Our target is a MoaD/ThiS family protein from Actinomycetota: MDIPVRLGAGLSRLIGRSQFVVDLPPDATVEDLITFLEDSYPSLASGATRALTVVDGRQVGRTQALSEGEQVSLLLPAAGG

Our starting binder is this nanobody: QVQLQESGGGLVQTGGSLRLSCKASGRTFSITLMAWSRQAPGKQREFVASIFLYSGRTYYSGSVKGRFTVSRDNAKETVYLQMNDLKPEDSAVYYCAAASPTFSVSKLEEYDYWGRGTQVTVSS

Structure prediction before any mutation:
């Protein structure tokens, strides 16, 4: 399934991209998405583990299941936060 | 600058097993994901399985899940595809592929390096 992802500025600077689509298995969770990104881009690992995950305007936990086409934003809890 | 060499293909009976190997050489430090794909005569190349080299996380197509297992031996810079319970529809040329950072494990256009392929033929 295709999961559109947006990275907040702190994370997007690490890989030079702020939007992309990740292809995940149909039972994938937020944790699976984060693990995939850390596997693909090790530079995200220090930030992705601290990121807030937002789906449909609501912060969700790492066990939240994802659905086809749900946009996921990963945001650093930056200073002022 | 990465070369991939498949081996282990051959003729096997329905229900049999076969283990493919893919040895990576060159500047292998830069790759993070390796995969197997296959192409049967008259069909498009399709994703089979993949493995992230450092975490060992694996992904499978629905058609092979439960029958095939992908694994890695870091010391040998080799990935394997253990194929069990083989069926005639598994007959194809199997290709090894490798990628730098990617956003998909199954989109074959995301893979930067490809091997020459090894033929697998499953007889009735």
């Amino acid at each position: 399934m295709d999961i559109p992802v947006r990275l907040g500025a702190g994370l997007s600077r690490l890989i030079g991209r702020s939007q992309f689509v990740v292809d995940l298995p149909p039972d994938a969770t937020v944790e699976d998405l984060i693990t995939f990104l850390e596997d693909s881009y090790p530079s995200l690992a220090s930030g992705a583990t601290r990121a807030l995950t937002v789906v449909d305007g609501r912060q969700v936990g790492r066990t939240q299941a994802l659905s086809e086409g749900e946009q996921v934003s990963l945001l650093l809890p930056a200073a002022g936060g | 600058q990465v070369q991939l060499q498949e081996s282990g293909g051959g003729l096997v009976q329905t229900g049999g097993s076969l283990r493919l190997s893919c040895k990576a050489s060159g500047r292998t430090f830069s790759i993070t994901l390796m995969a197997w794909s296959r192409q049967a005569p008259g069909k498009q190349r399709e994703f089979v399985a993949s493995i992230f080299l450092y975490s060992g996380r694996t992904y499978y197509s629905g058609s092979v899940k439960g029958r095939f297992t992908v694994s890695r031996d870091n010391a040998k810079e080799t990935v394997y595809l253990q194929m069990n319970d083989l069926k005639p529809e598994d007959s194809a040329v199997y290709y090894c592929a490798a990628a730098s950072p990617t956003f998909s494990v199954s989109k074959l256009e995301e893979y930067d390096y490809w091997g020459r392929g090894t033929q697998v033929t499953v007889s009735s």

The site combines a helix, carrying the target's Asp32, Phe36, Asp39 and Ser40, with a strand running from Phe20 to Asp23. The nanobody's CDR2 faces the helix, while CDR3 reaches both helix and strand. Numbering is sequential along each chain, not by an antibody scheme.

Every structure and binding change here is computed by a model, not measured. Each variant is compared with the template, the best design up to that point. Edits always name binder residues.

We begin with Val105Pro in CDR3, where the valine rests against the target's Phe36. Predicted binding is reduced, and the model cannot place the nanobody reliably. Proline restricts the backbone and removes its amide hydrogen, which this part of the loop may not tolerate. Valine stays.

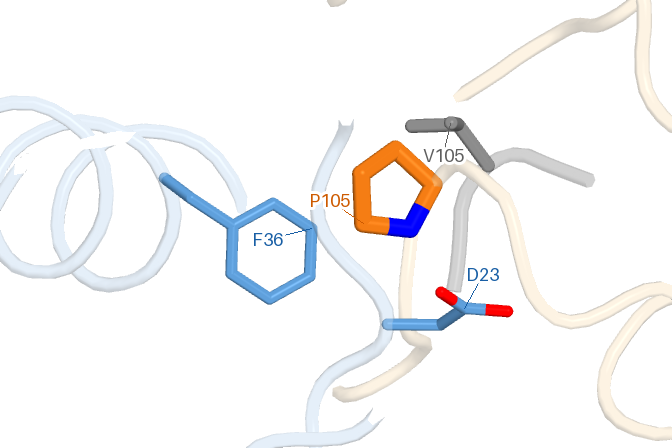
Val105Pro beside the target's Asp23 and Phe36, with the old side chain gray, the new one orange and target residues blue. Throughout, dashed lines are the polar contacts of just the one model drawn; the text follows the consensus of the predictions, so the two can differ.

Next is Thr102Val + Lys107Arg, both in CDR3. The threonine's backbone hydrogen-bonds to the target's Ser40, and the lysine only grazes Asp2 and Asp23. The pair is expected to enhance affinity and joins the template. Val102 keeps the backbone bond, which needs no hydroxyl, while Arg107 makes no lasting contact. These contacts explain little, and we cannot credit either edit alone.

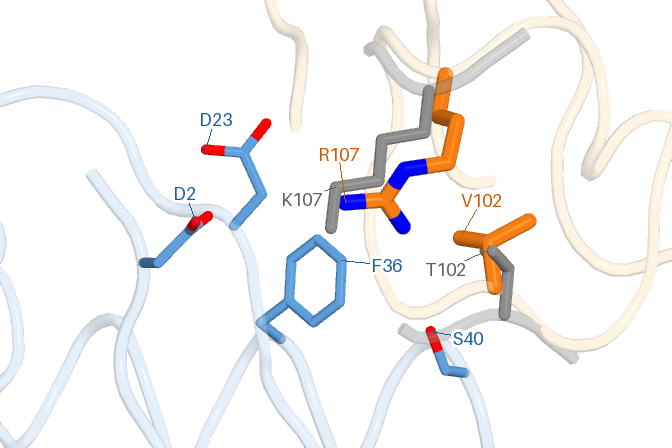
Thr102Val + Lys107Arg with the target's Asp2, Asp23, Phe36 and Ser40.

In CDR2, Ser55Lys replaces a serine that hydrogen-bonds to the target's Asp39. Predicted binding is reduced, so we keep serine. The complex becomes too uncertain to read. Although lysine has the complementary charge, it may be too long for a spot that a short hydroxyl already reaches.

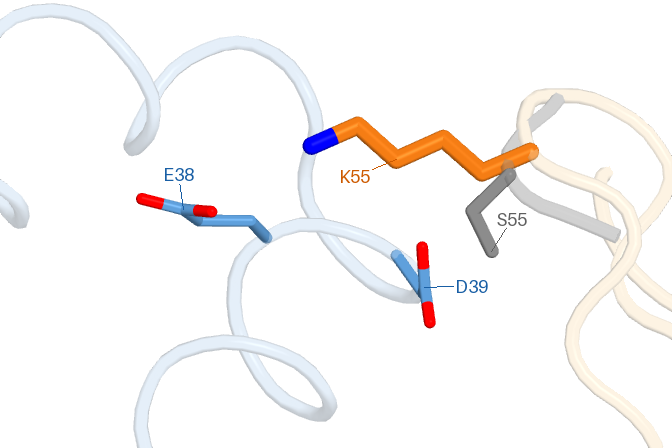
Ser55Lys near the target's Glu38 and Asp39.

Phe52Tyr + Ser55Thr alters that same serine and a CDR2 ring lying against the target's Phe36, Asp39 and Ser40. This variant is expected to reduce affinity sharply and is dropped. No dependable binding mode emerges. The added hydroxyl, the added methyl or both could crowd the helix.

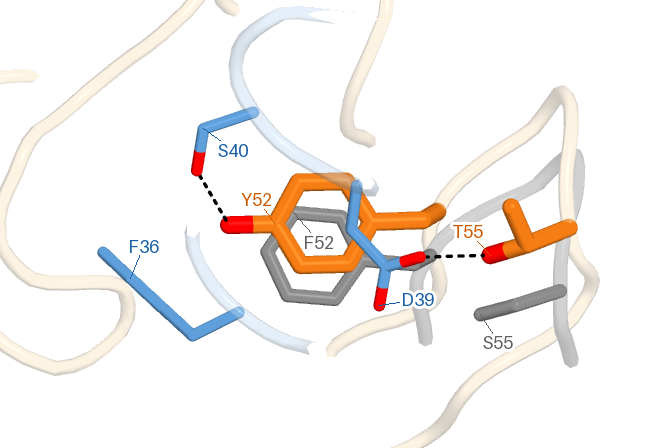
Phe52Tyr + Ser55Thr with the target's Phe36, Asp39 and Ser40.

Ser30Gly takes us to CDR1, to a serine with no regular partner on the target. Predicted binding is essentially unchanged. Glycine finds no partner either, as we might expect outside the interface, and the template stands.

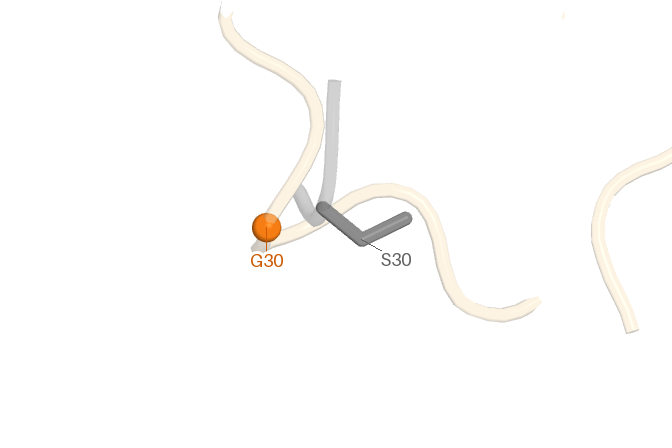
Ser30Gly, with no target residue close enough to draw.

Back in CDR3, Ser106Asn changes a serine that hydrogen-bonds to the target's Asp23. The edit is expected to reduce affinity, and serine remains. Asparagine only brushes the aspartate. Its amide can donate hydrogen bonds, but the longer side chain probably puts the donor in the wrong place.

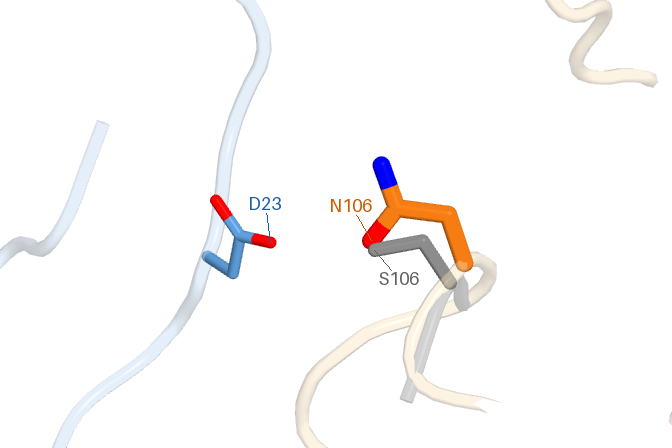
Ser106Asn beside the target's Asp23.

Pro101Ile + Ser106Lys combines another edit there with replacement of the CDR3 proline, which sits against the target's Ser40 and Tyr41. Predicted binding is greatly reduced, and neither edit is kept. The model finds no convincing arrangement. Losing proline may loosen the loop, and lysine may fit poorly, but we cannot separate the two.

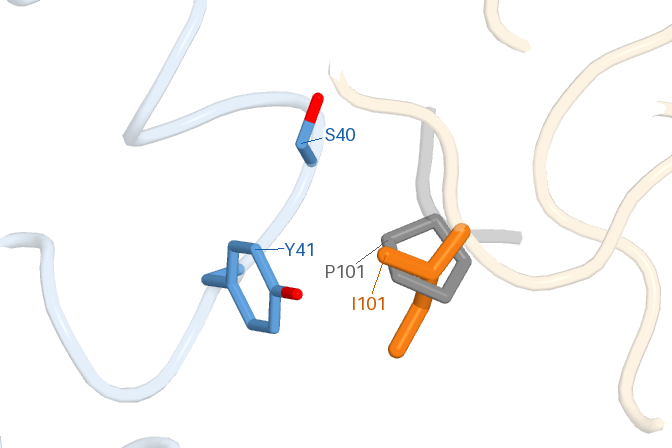
Pro101Ile with the target's Ser40 and Tyr41.

With Ser55His we revisit the serine bonded to the target's Asp39. Here predicted binding is reduced, so the template holds. Histidine still makes the hydrogen bond and also leans on the aspartate, so lost contact is not the explanation. Taken with lysine, this suggests that the position prefers a small side chain.

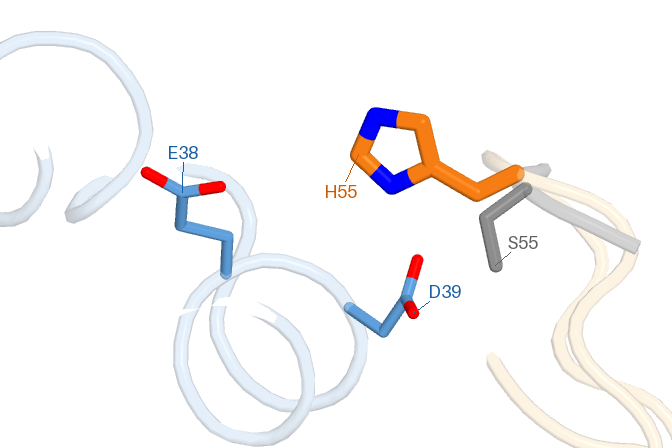
Ser55His near the target's Glu38 and Asp39.

Next door, Tyr54Arg replaces a CDR2 tyrosine that has no consistent contact with the target. Predicted binding is improved, and arginine enters the template. It makes only glancing contact with the target's Asp39. The likely benefit is electrostatic, since a positive charge near this acidic helix can help even without a settled salt bridge.

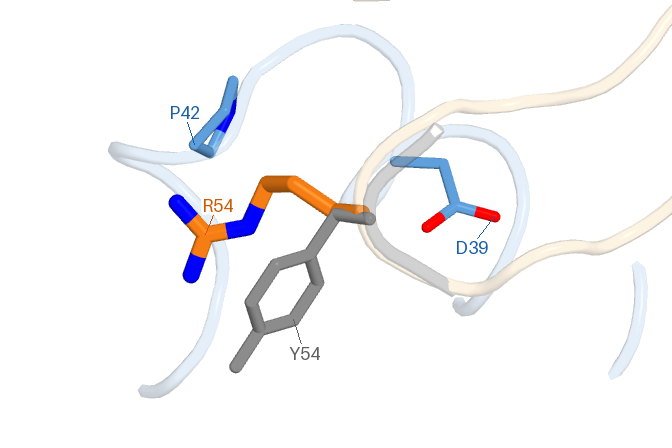
Tyr54Arg with the target's Asp39 and Pro42.

Now consider Tyr59Ile + Ser104Asp. The CDR2 tyrosine covers the target's Pro25 and Phe36, and the CDR3 serine nestles against Asp23 and hydrogen-bonds to it. A large reduction in affinity is predicted, and we discard both edits. The nanobody's placement becomes uncertain. An aspartate facing an aspartate should be repelled, and isoleucine lacks the ring's broad surface; either could contribute.

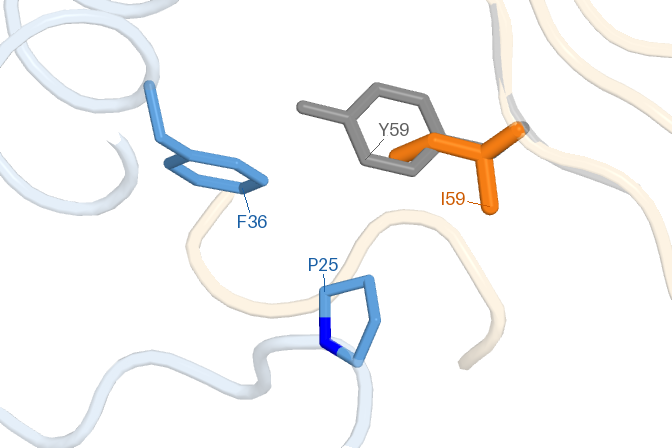
Tyr59Ile laid onto the earlier design's pose, with the target's Pro25 and Phe36.

Phe103Trp enlarges a CDR3 side chain that contacts the target's Arg17, Phe20, Val22 and Tyr41, while its backbone pairs with that of Asp23. Predicted binding is strongly reduced, and the edit is left behind. Tryptophan preserves the backbone bond but loses the target's Val22, and the binder's Thr32 loses contact with the target's Pro42. The larger ring probably cannot seat as well and shifts the nanobody.

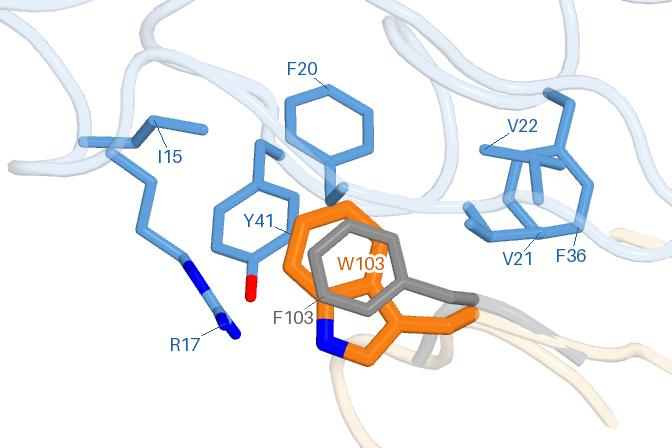
Phe103Trp among the target's Ile15, Arg17, Phe20, Val21, Val22, Phe36 and Tyr41.

Val105Ala trims the valine that rests on the target's Phe36. This is expected to enhance affinity, and we carry it forward. Alanine hardly reaches Phe36, but the binder's Arg107 now lies against the target's Asp23 and forms a salt bridge with it. A smaller side chain may let the loop settle closer to the strand. Alanine also keeps the ordinary backbone that proline lacks.

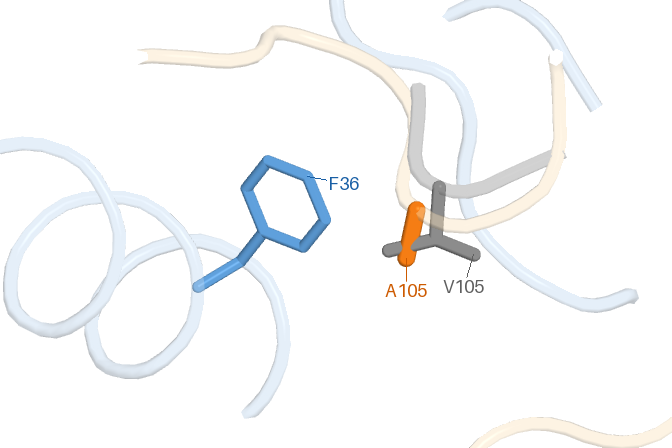
Val105Ala beside the target's Phe36.

We turn to Phe52Trp + Arg54Lys + Ser106His. Phe52 contacts the target's Phe36, Asp39 and Ser40. In this template, Arg54 lies along Glu38 and forms a salt bridge to Asp39, while Ser106 only skims Asp23. Predicted binding is much reduced, and we keep none of the edits.

Trp52 retains the ring's partners and His106 hydrogen-bonds to the target's Asp23, but Lys54 gives up the acids and merely grazes Pro42. The binder's Arg57 loses its salt bridge to the target's Asp32, and its Tyr59 and Val102 both leave the target's Phe36. Together, the edits seem to disturb the fit along the helix.

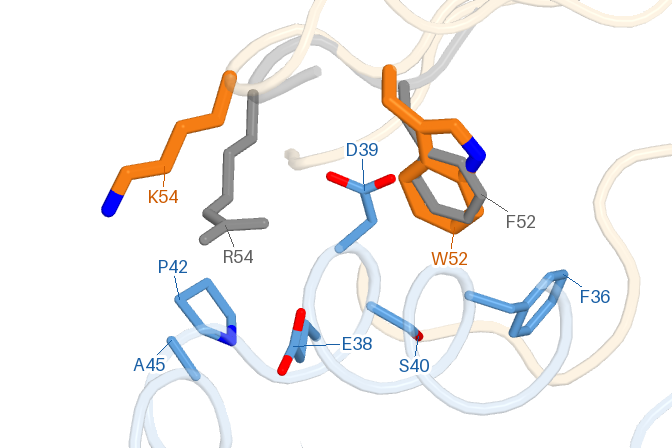
Phe52Trp + Arg54Lys with the target's Phe36, Glu38, Asp39, Ser40, Pro42 and Ala45.

Ser104Ala removes just the hydroxyl from the serine that touches and hydrogen-bonds to the target's Asp23. Affinity is expected to fall steeply, so serine stays. Alanine still touches the aspartate but cannot make the side-chain bond, and the binder's Arg107 no longer lies snugly against it. This hydroxyl appears to anchor the loop to the strand.

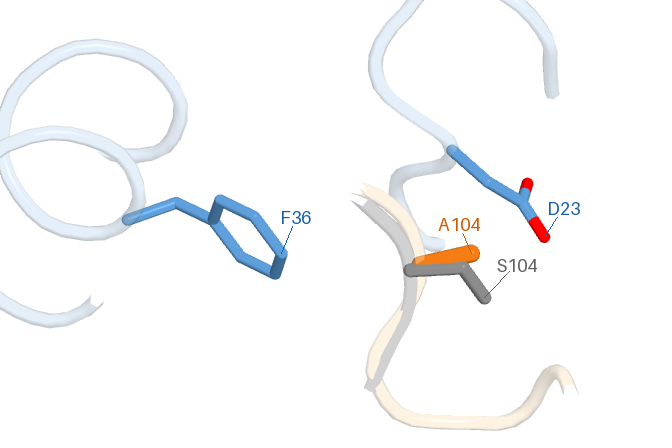
Ser104Ala with the target's Asp23 and Phe36.

Phe52Leu + Pro101Ile + Ser106Ile changes the ring against the target's helix, the proline touching its Tyr41 and the serine at the edge of its Asp23. Predicted binding is heavily reduced, leaving the template as it is. There is no trustworthy complex to inspect. Less aromatic surface, a looser loop and a greasy group beside an acid are all possible causes.

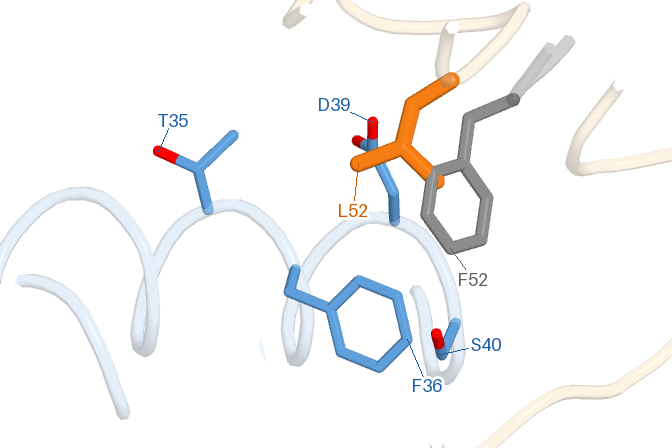
Phe52Leu with the target's Thr35, Phe36, Asp39 and Ser40.

Phe29Ser + Thr32Val + Phe103Leu spans CDR1 and CDR3. Phe29 has no stable target contact, and Thr32 touches the target's Pro42. Phe103 meets the target's Arg17, Phe20, Val22 and Tyr41 and is backbone-bonded to Asp23. Predicted binding is improved, and all three edits enter the template.

Ser29 stays out of the interface, and Val32 offers a wholly nonpolar surface to the target's Pro42. Leu103 keeps Phe20, Val22 and the backbone bond on the target, while releasing Arg17 and Tyr41. A more compact residue may seat better here, which fits the tryptophan result, but the gain belongs to the group.

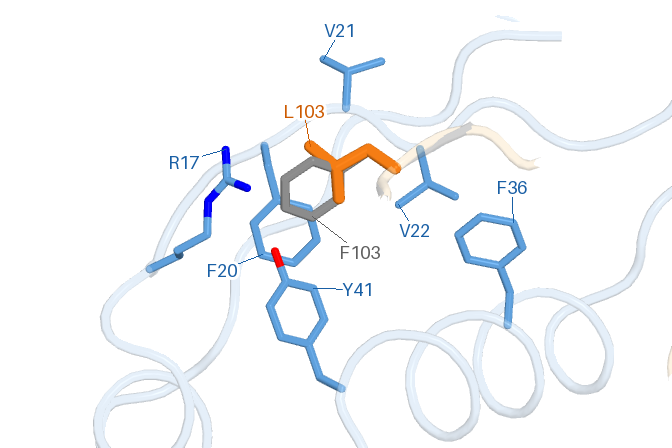
Phe103Leu among the target's Arg17, Phe20, Val21, Val22, Phe36 and Tyr41.

On this template we try Ser30Gly again, with the serine still lacking a target partner. The edit leaves predicted binding about the same and is not adopted. Glycine also remains unengaged, so the interface seems indifferent to this swap.

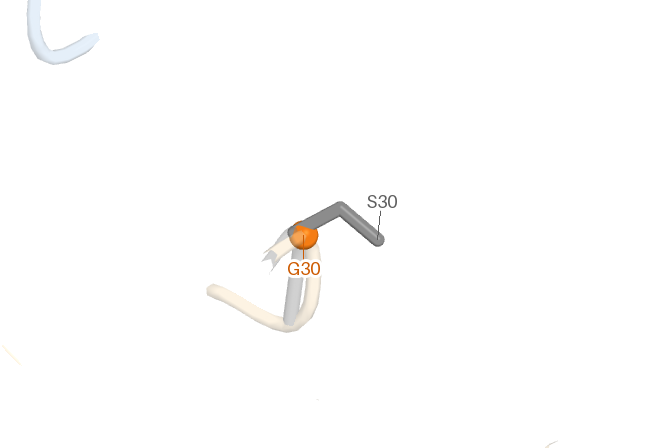
Ser30Gly, with no target residue within drawing range.

In Phe52Trp + Ala105Asp + Arg107Lys, we change the ring contacting the target's Phe36, Asp39 and Ser40, the alanine just reaching Phe36, and the arginine that now forms salt bridges to Asp2 and Asp23. The combination is expected to reduce affinity greatly and is set aside.

Trp52 keeps its partners, Asp105 presses a charge against the target's Phe36, and Lys107 only brushes the two acids. The binder's Arg57 trades the target's Asp32 for Asp39, and its Tyr59 loses the target's Phe36. Both Trp52 variants lose those Asp32 and Phe36 contacts, which hints at crowding, although neither tests tryptophan alone.

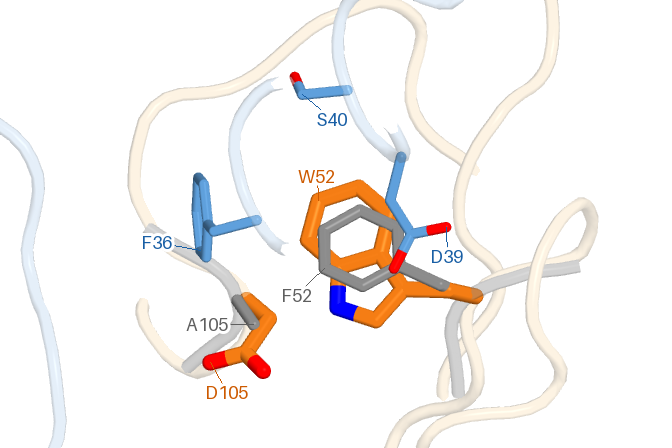
Phe52Trp + Ala105Asp with the target's Phe36, Asp39 and Ser40.

Then comes Arg54Tyr + Tyr59Ile + Leu103Phe. Arg54 forms salt bridges to the target's Glu38 and Asp39, Tyr59 covers Pro25 and Phe36, and Leu103 sits against Phe20 and Val22. Predicted binding is markedly reduced, and the template is retained.

Tyr54 scarcely reaches the target's Asp39, Ile59 loses touch with the target, and Arg57 again switches from the target's Asp32 to Asp39. Phe103 regains the target's Arg17 and Tyr41, but that apparently cannot offset the losses in CDR2.

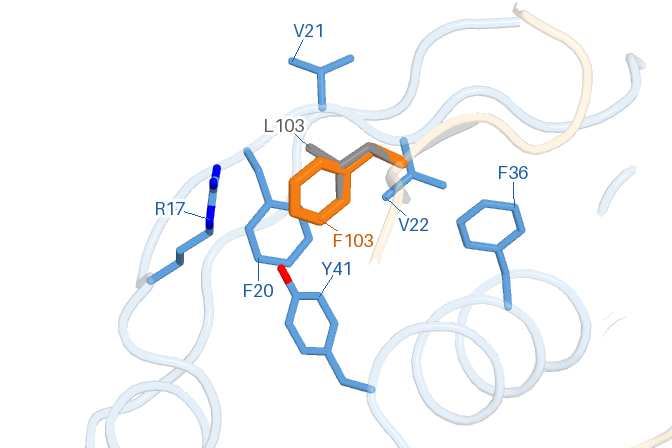
Leu103Phe among the target's Arg17, Phe20, Val21, Val22, Phe36 and Tyr41.

The best design therefore carries Phe29Ser + Thr32Val + Tyr54Arg + Thr102Val + Phe103Leu + Val105Ala + Lys107Arg. Its predicted binding is greatly improved over the start, and its interface is modelled with confidence.

Here is its sequence: QVQLQESGGGLVQTGGSLRLSCKASGRTSSIVLMAWSRQAPGKQREFVASIFLRSGRTYYSGSVKGRFTVSRDNAKETVYLQMNDLKPEDSAVYYCAAASPVLSASRLEEYDYWGRGTQVTVSS

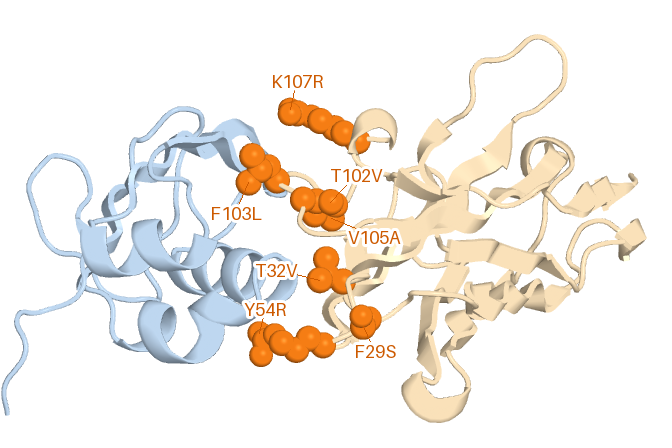
The whole final complex, with the target pale blue, the binder pale orange and side chains that differ from the start as orange spheres.

So what does this target want? The predictions favor arginines facing its acidic residues: binder position 54 for Glu38 and Asp39, 57 for Asp32, and 107 for Asp2 and Asp23. They also favor small hydroxyls where the approach is close, with the binder's Ser55 at the target's Asp39 and, above all, its Ser104 at the target's Asp23.

Between these polar anchors, the predictions favor closely fitted nonpolar surfaces. The binder's Phe52, Tyr59 and Val102 surround the target's Phe36, with a small alanine nearby at binder position 105. The binder's Pro101 meets the target's Ser40 and Tyr41, and its Val32 meets Pro42. The binder's Leu103 rests on the target's Phe20 and Val22, while the backbones of positions 102 and 103 bond to the target's Ser40 and Asp23. Several of these choices were tested only in combination, and Arg57 was never varied.

The clearest things to avoid in the binder, by these predictions, are tryptophan at 103, loss of the hydroxyl at 104, proline at 105, asparagine at 106, and lysine or histidine at 55. Combined edits also caution against replacing Phe52, Tyr59 or Pro101, adding acids to CDR3, or exchanging the arginines at 54 and 107 for lysine.